# Stepwise mutation of a minibinder against an Oceanospirillaceae dehydrogenase

The target was a dehydrogenase from Oceanospirillaceae.

Target sequence: MSERLNDLTQRLHQVGERLRKAQPQSAGVISDEILHQLDQVIDQLREHSGAGYQEGHDWVVQIFTHLPQLNPVIDRDILWYFGGDCLHFLTDDEIALFQQLDEKEAEAESNGEDFDRTAEKARLSAAD

Starting binder sequence: MKLTFEQAYELVEKLLGEQDAEIQAAMTDGNPYYLVEALKNVPNPDESKLTDEEREIFRALRR

A model of the two together, with the target as the first chain:
């Protein structure tokens, strides 16, 4: 779980960096408000605050609902990690991929084996 | 099939407009990744704006 939390937090940090880079060209689409909200989500997740998952989930739904031109910046893994309404933005194939990936990770943990999520995700995506 | 940055930018500009192309382009240093992601999800694309070559590329991205 802490590795998933670290991955989620790192991906969200990268999202924030990319949005800040694009903000000057966005004509107000990328507001200081959405960036501040994202910073608060990241801080809450890093502090292991219980609100971080819910507020992060809601932040992502806000993007897909009200700011759809920003959808490409949201890693598909972020949608899977938050779950809930975020899952509506994944395809059935993507859900199957993430389910299989989580099952393989759980199996490796059960066997006391190391698991490279990034390599396995790439392998499963290529096999399809 | 890997698009160049310029190919992806032109396609996004034609289908979604200059502002969307500028936003996706600004997120990277010359990597077309976000431009390509935007192309995969264009709602109701007006393919009449595309050349025959551009249309084939666009359709290949969306499967």

All structures and binding effects described here were predicted by computation, not measured.

## Step 1: D20Y and I23L

In the binder's second helix, Asp20 lay against target Gln69, and Ile23 against target Ser26. With tyrosine and leucine in their places, the design ranked worse than the start. No reliable binding geometry emerged, leaving the contribution of each mutation unclear.

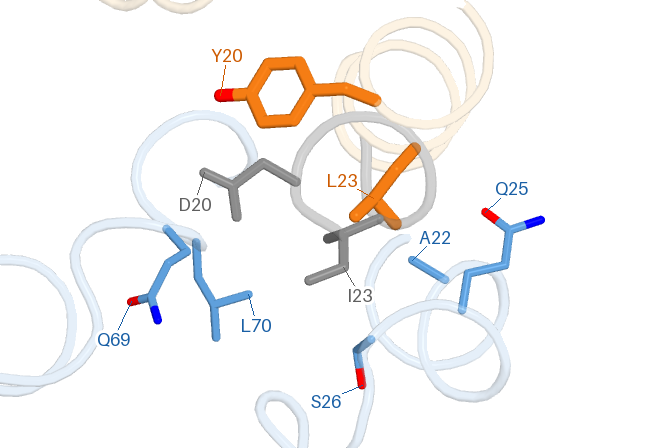
D20Y and I23L near target Ser26 and Gln69, with old side chains gray, new ones orange and target residues blue. These views use one predicted model apiece and draw its polar contacts as dashes; the text counts only contacts that most of the models share.

## Step 2: D20Y

Binder Asp20, beside target Gln69, was next changed to tyrosine alone. The predicted effect was negative, and the binder's placement was uncertain. A bulky ring may fit poorly here.

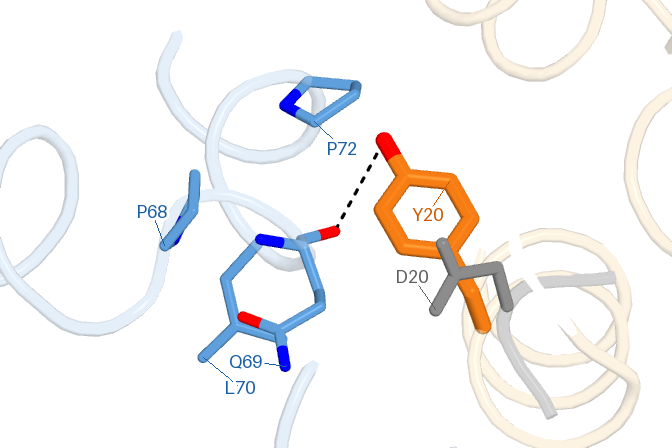
D20Y with target Gln69, Leu70 and Pro72.

## Step 3: D29T

Threonine replaced binder Asp29, a loop residue that formed a salt bridge with target Lys21. The calculation disfavored the change. The complex could not be modelled with confidence, but losing the charge pair was a plausible cause.

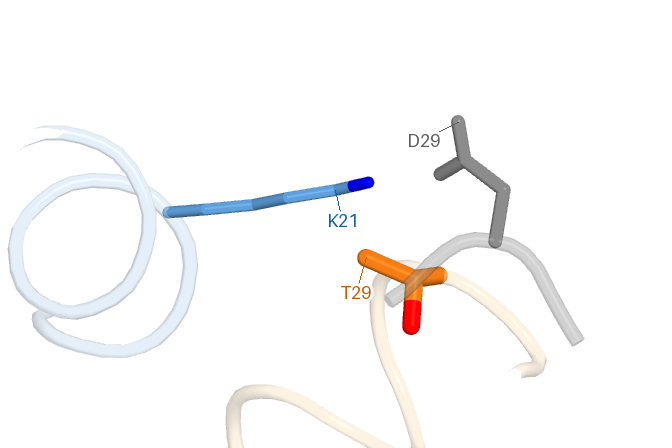
D29T superimposed on the earlier pose, beside target Lys21.

## Step 4: Q24H and M27Q

In helix 2, binder Gln24 hydrogen-bonded to the backbone of target Gln69 and touched Pro72, while binder Met27 rested on target Arg18, Ala22 and Val73. The double mutant ranked worse, and its contacts were unresolved. Polar glutamine may have suited methionine's largely nonpolar contacts poorly, although the histidine could also have been responsible.

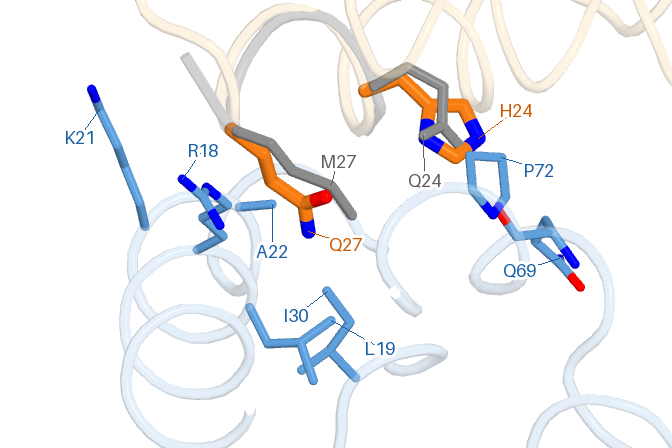
Q24H and M27Q overlaid on the earlier pose, with target Arg18, Ala22, Gln69 and Pro72.

## Step 5: D29Y

Binder Asp29, the partner of target Lys21, became tyrosine. By the model, this variant was less likely to bind, and it had no dependable pose. Both a small and a large neutral replacement had now fared poorly, suggesting that the charge mattered in the starting design.

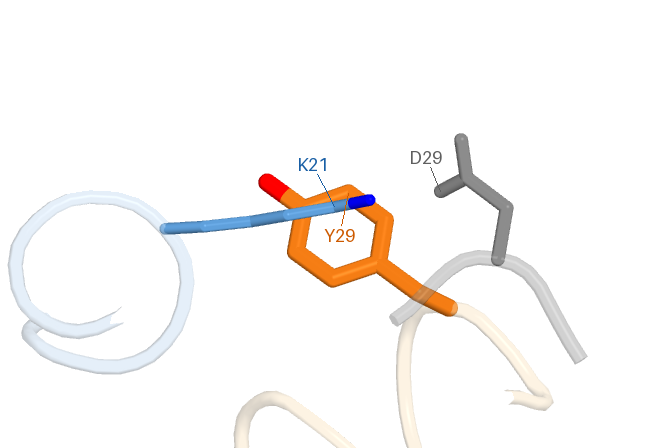
D29Y superimposed on the earlier pose, beside target Lys21.

## Step 6: M27A

Binder Met27, which contacted target Arg18, Ala22 and Val73, was shortened to alanine. The modelled interaction got weaker, so the starting design remained the current lead. The new geometry was uncertain, but a methyl group probably could not fill the space left by methionine.

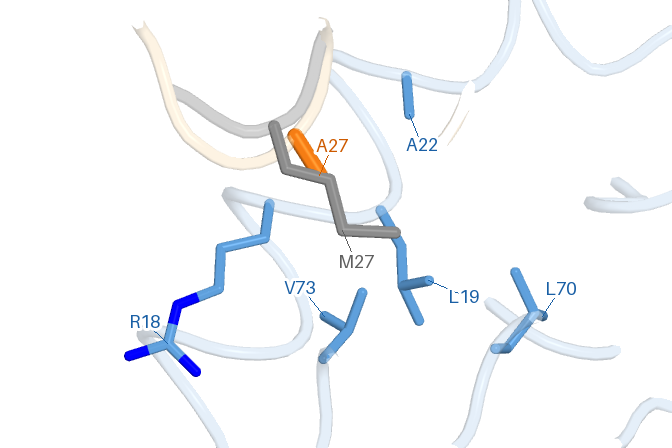
M27A with target Arg18, Ala22 and Val73.

## Step 7: T28Y and E37T

Thr28 in the binder's loop only grazed target Lys21, and Glu37 in its third helix lay against target Pro72. Mutated to tyrosine and threonine, respectively, they gave a design that ranked far better and became the current lead.

Binder Tyr28 now leaned on target Arg18, and Thr37 kept the contact with target Pro72, while Met27 lost its contact with target Ala22. Aromatic rings pair well with arginine, which could explain the gain, as could removing a charge beside the nonpolar proline. Neither mutation was tested alone.

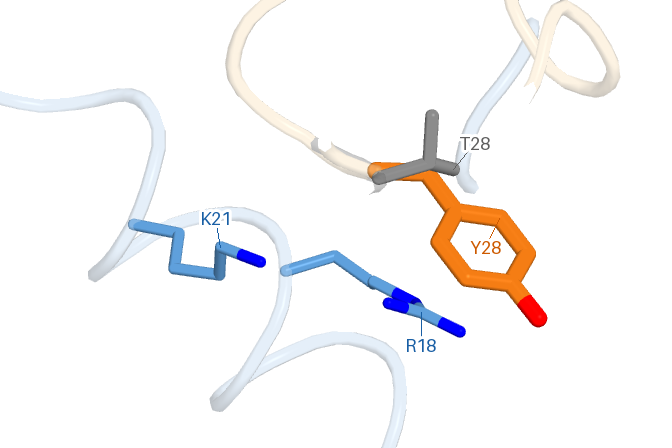
T28Y with target Arg18 and Lys21.

## Step 8: Q24Y

Tyrosine replaced binder Gln24, which bonded to the backbone of target Gln69 and touched Pro72. The predicted effect was positive, and the mutation was carried forward. Tyr24 preserved both interactions, and binder Asp20 gained a hydrogen bond to target Gln69. The ring probably offered the proline a broader surface while its hydroxyl maintained the backbone bond.

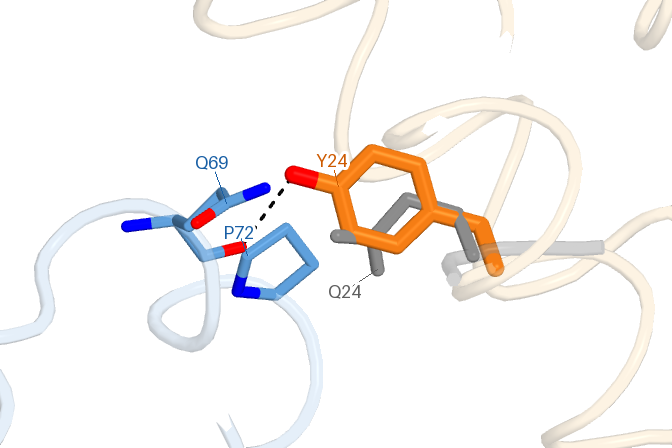
Q24Y with target Gln69 and Pro72.

## Step 9: E22R, Y24F and A26M

Along binder helix 2, Glu22 touched target Gln25, Tyr24 engaged target Gln69 and Pro72, and Ala26 sat against target Ala22 and Gln25. The triple mutant ranked worse than the current lead.

Binder Arg22 scarcely reached target Gln25, and Met26 kept alanine's partners. Phe24 still contacted target Gln69 and Pro72 but lacked the backbone hydrogen bond. The missing hydroxyl was a plausible cause, although crowding by Met26 could not be excluded.

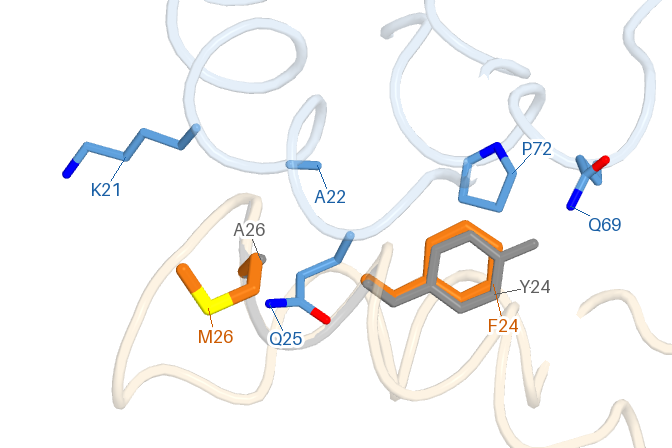
Y24F and A26M with target Ala22, Gln25, Gln69 and Pro72.

## Step 10: E22R

Binder Glu22, next to target Gln25, was changed to arginine by itself. The ranking was essentially unchanged, and the current lead was retained. Arg22 made only marginal contact with target Gln25, suggesting that this position mattered little and that the loss in step 9 involved Y24F, A26M or both.

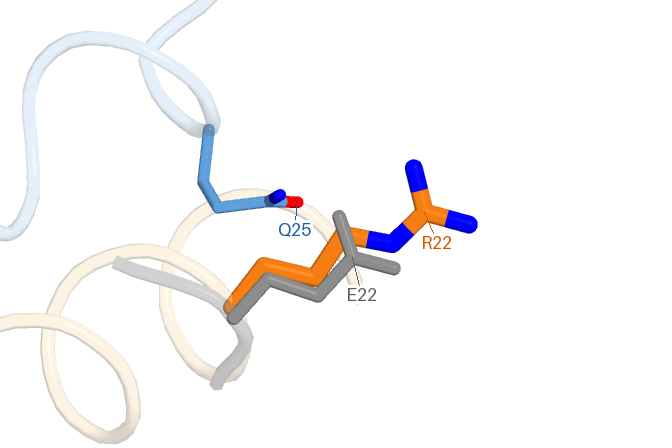
E22R beside target Gln25.

## Step 11: Y34H

Tyr34, in binder helix 3, lay across target Arg18, Pro72 and Val73. Histidine in its place made binding far less likely, by the model. No trustworthy pose was obtained; the smaller, more polar ring may have been unable to span this patch.

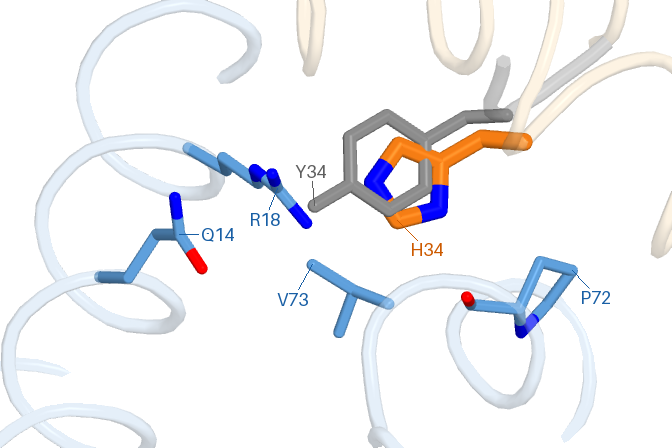
Y34H with target Arg18, Pro72 and Val73.

## Step 12: Q19T, E22R and Y33R

Binder Gln19, in helix 2, hydrogen-bonded to target Gln69 and the Ser26 backbone. Binder Glu22 touched target Gln25, and Tyr33 in binder helix 3 brushed target Asp75. The calculation favored the combined mutations, and this variant became the current lead.

Binder Arg33 formed a salt bridge with target Asp75, despite lying near the positive charge of target Arg18. Thr19 only skimmed target Gln25, Ser26 and Ala27, and Arg22 hardly met target Gln25. Since E22R alone had been neutral, the salt bridge was a likely source of the gain, but Y33R was never separated from Q19T.

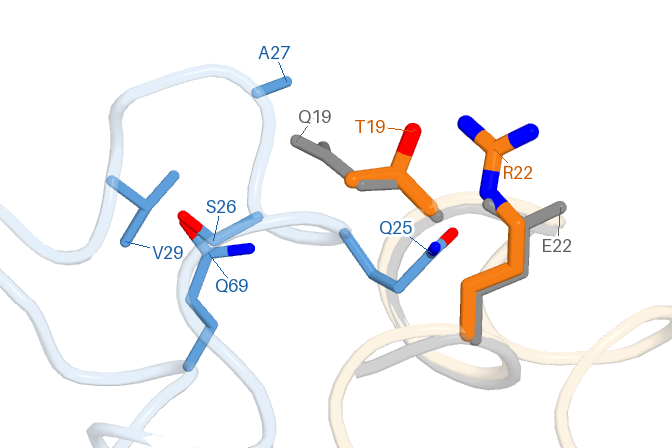
Q19T and E22R with target Gln25, Ser26, Ala27 and Gln69.

## Step 13: D20T, Y24V and Y34K

Binder Asp20 and Tyr24 both hydrogen-bonded to target Gln69, while Tyr34 bonded to target Arg18 and covered Pro72 and Val73. Replacing all three made the modelled interaction far weaker.

The binder shifted. Its Thr20 bonded to the backbone of target Gln69, Val24 touched only target Pro72, and Lys34 found no stable partner. Binder Tyr28, Arg33 and Thr37 lost their interactions with target Arg18, Asp75 and Pro72, respectively. New contacts from binder Ile23, Asp29 and Asn41 to target Ala22, Lys21 and Arg76 apparently did not compensate. Removing both rings may have unseated the interface.

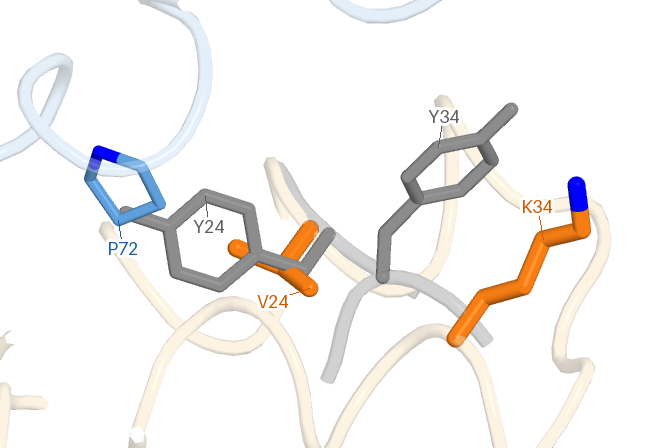
Y24V and Y34K near target Pro72, with the previous binder superimposed on the new pose.

## Step 14: D20H and T37Q

Binder Asp20 hydrogen-bonded to target Gln69, and Thr37 rested on target Pro72. Changing them to histidine and glutamine had a negative predicted effect. Both new residues touched the same partners, but His20 made no hydrogen bond. That loss, or the longer side chain at position 37, may have accounted for the result.

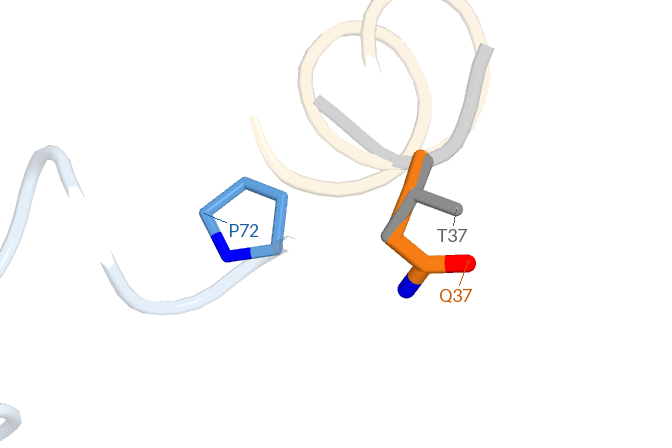
T37Q beside target Pro72.

## Step 15: I23W

Tryptophan replaced binder Ile23, which lay against target Ser26. The design ranked far worse and could not be placed reliably on the target. The large indole probably exceeded the room available.

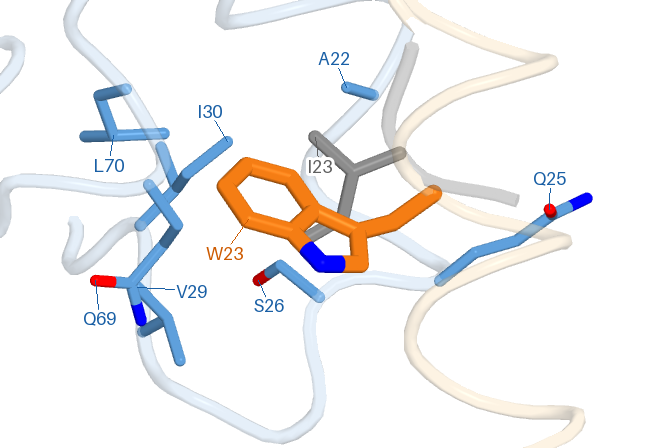
I23W with target Ala22, Ser26, Ile30 and Leu70.

## Step 16: T19R, R22V and M27F

Binder Thr19 and Arg22 made only glancing contacts around target Gln25, whereas Met27 sat against target Arg18 and Val73. The calculation strongly disfavored the triple mutant, and its contacts remained undefined. A rigid ring in place of flexible methionine was a reasonable suspect, though M27F was not isolated.

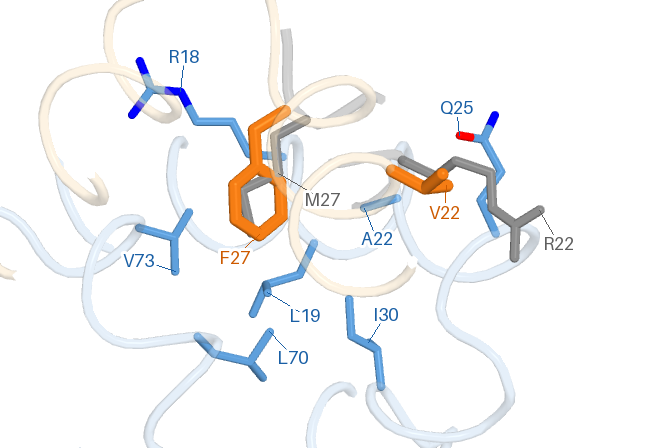
R22V and M27F with target Arg18, Gln25 and Val73.

## Step 17: Y24F, A26R and Y28K

Binder Tyr24 engaged target Gln69 and Pro72, Ala26 faced target Ala22 and Gln25, and Tyr28 leaned on target Arg18. With these residues mutated, the model found binding far less likely and gave no convincing arrangement. Possible causes included the lost hydroxyl, crowding at position 26 and added positive charge near target Arg18 and Lys21.

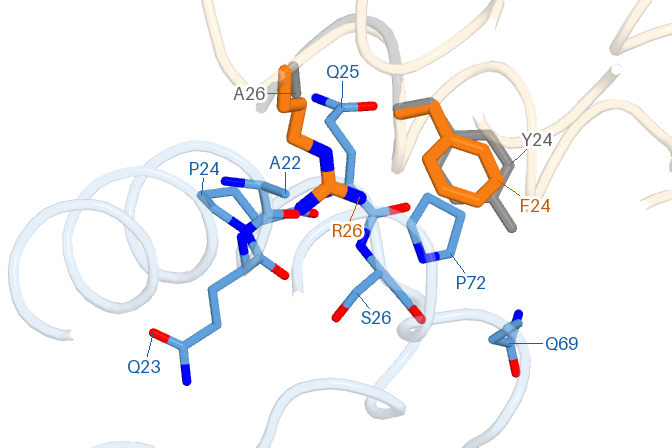
Y24F and A26R overlaid on the earlier pose, with target Ala22, Gln25, Gln69 and Pro72.

## Step 18: M27Y, Y28D and T37N

Binder Met27 touched target Arg18 and Val73, Tyr28 also met target Arg18, and Thr37 contacted target Pro72. The predicted effect of replacing them was strongly negative. Without a credible pose, contacts could not explain the result, although added bulk at position 27 and loss of the ring at 28 may have contributed.

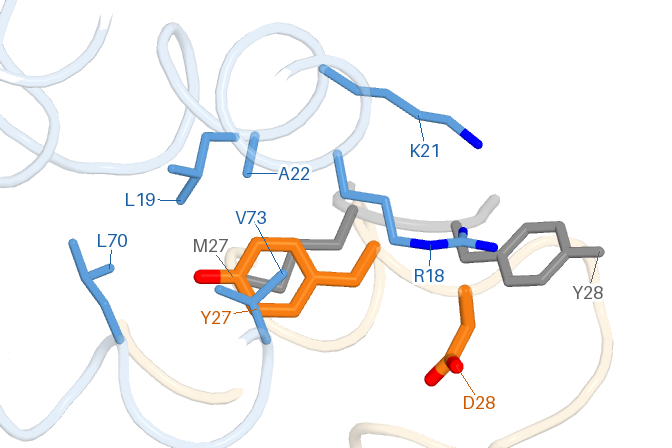
M27Y and Y28D with target Arg18, Lys21 and Val73.

## Final design and the target's preferences

The best design came from step 12. It carried Q19T, E22R, Q24Y, T28Y, Y33R and E37T, ranked far better than the start and had a confidently predicted interface.

Final binder sequence: MKLTFEQAYELVEKLLGETDARIYAAMYDGNPRYLVTALKNVPNPDESKLTDEEREIFRALRR

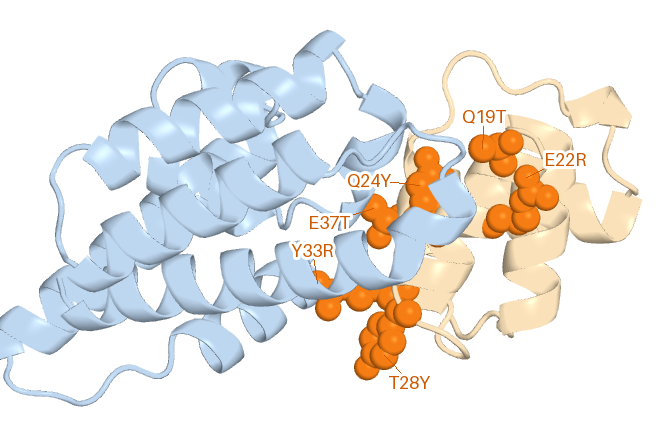
The final complex, with the target pale blue, the binder pale orange and side chains that differ from the start as orange spheres.

The predictions favored a binder that covered target Arg18, Pro72 and Val73 with aromatic and nonpolar side chains while hydrogen-bonding to Gln69. Single mutations supported tyrosine at binder positions 24 and 34, each combining ring contacts with a hydrogen bond. They also supported flexible methionine at 27, moderately sized isoleucine at 23 and compact, polar aspartate at 20. Evidence for alanine at 26, tyrosine at 28, threonine at 37 and arginine at 33, opposite target Asp75, came only from combined mutations. Binder position 22 tolerated either charge.

The calculations argued against large rings at binder positions 20 and 23, shortening Met27 and exchanging Tyr34 for histidine. Neutral replacements for Asp29 were disfavored in the starting design, although its salt bridge was absent from the final interface. Less directly, the predictions also disfavored removing the Tyr24 hydroxyl, enlarging Ala26, placing a ring at 27 or putting a charge at 28.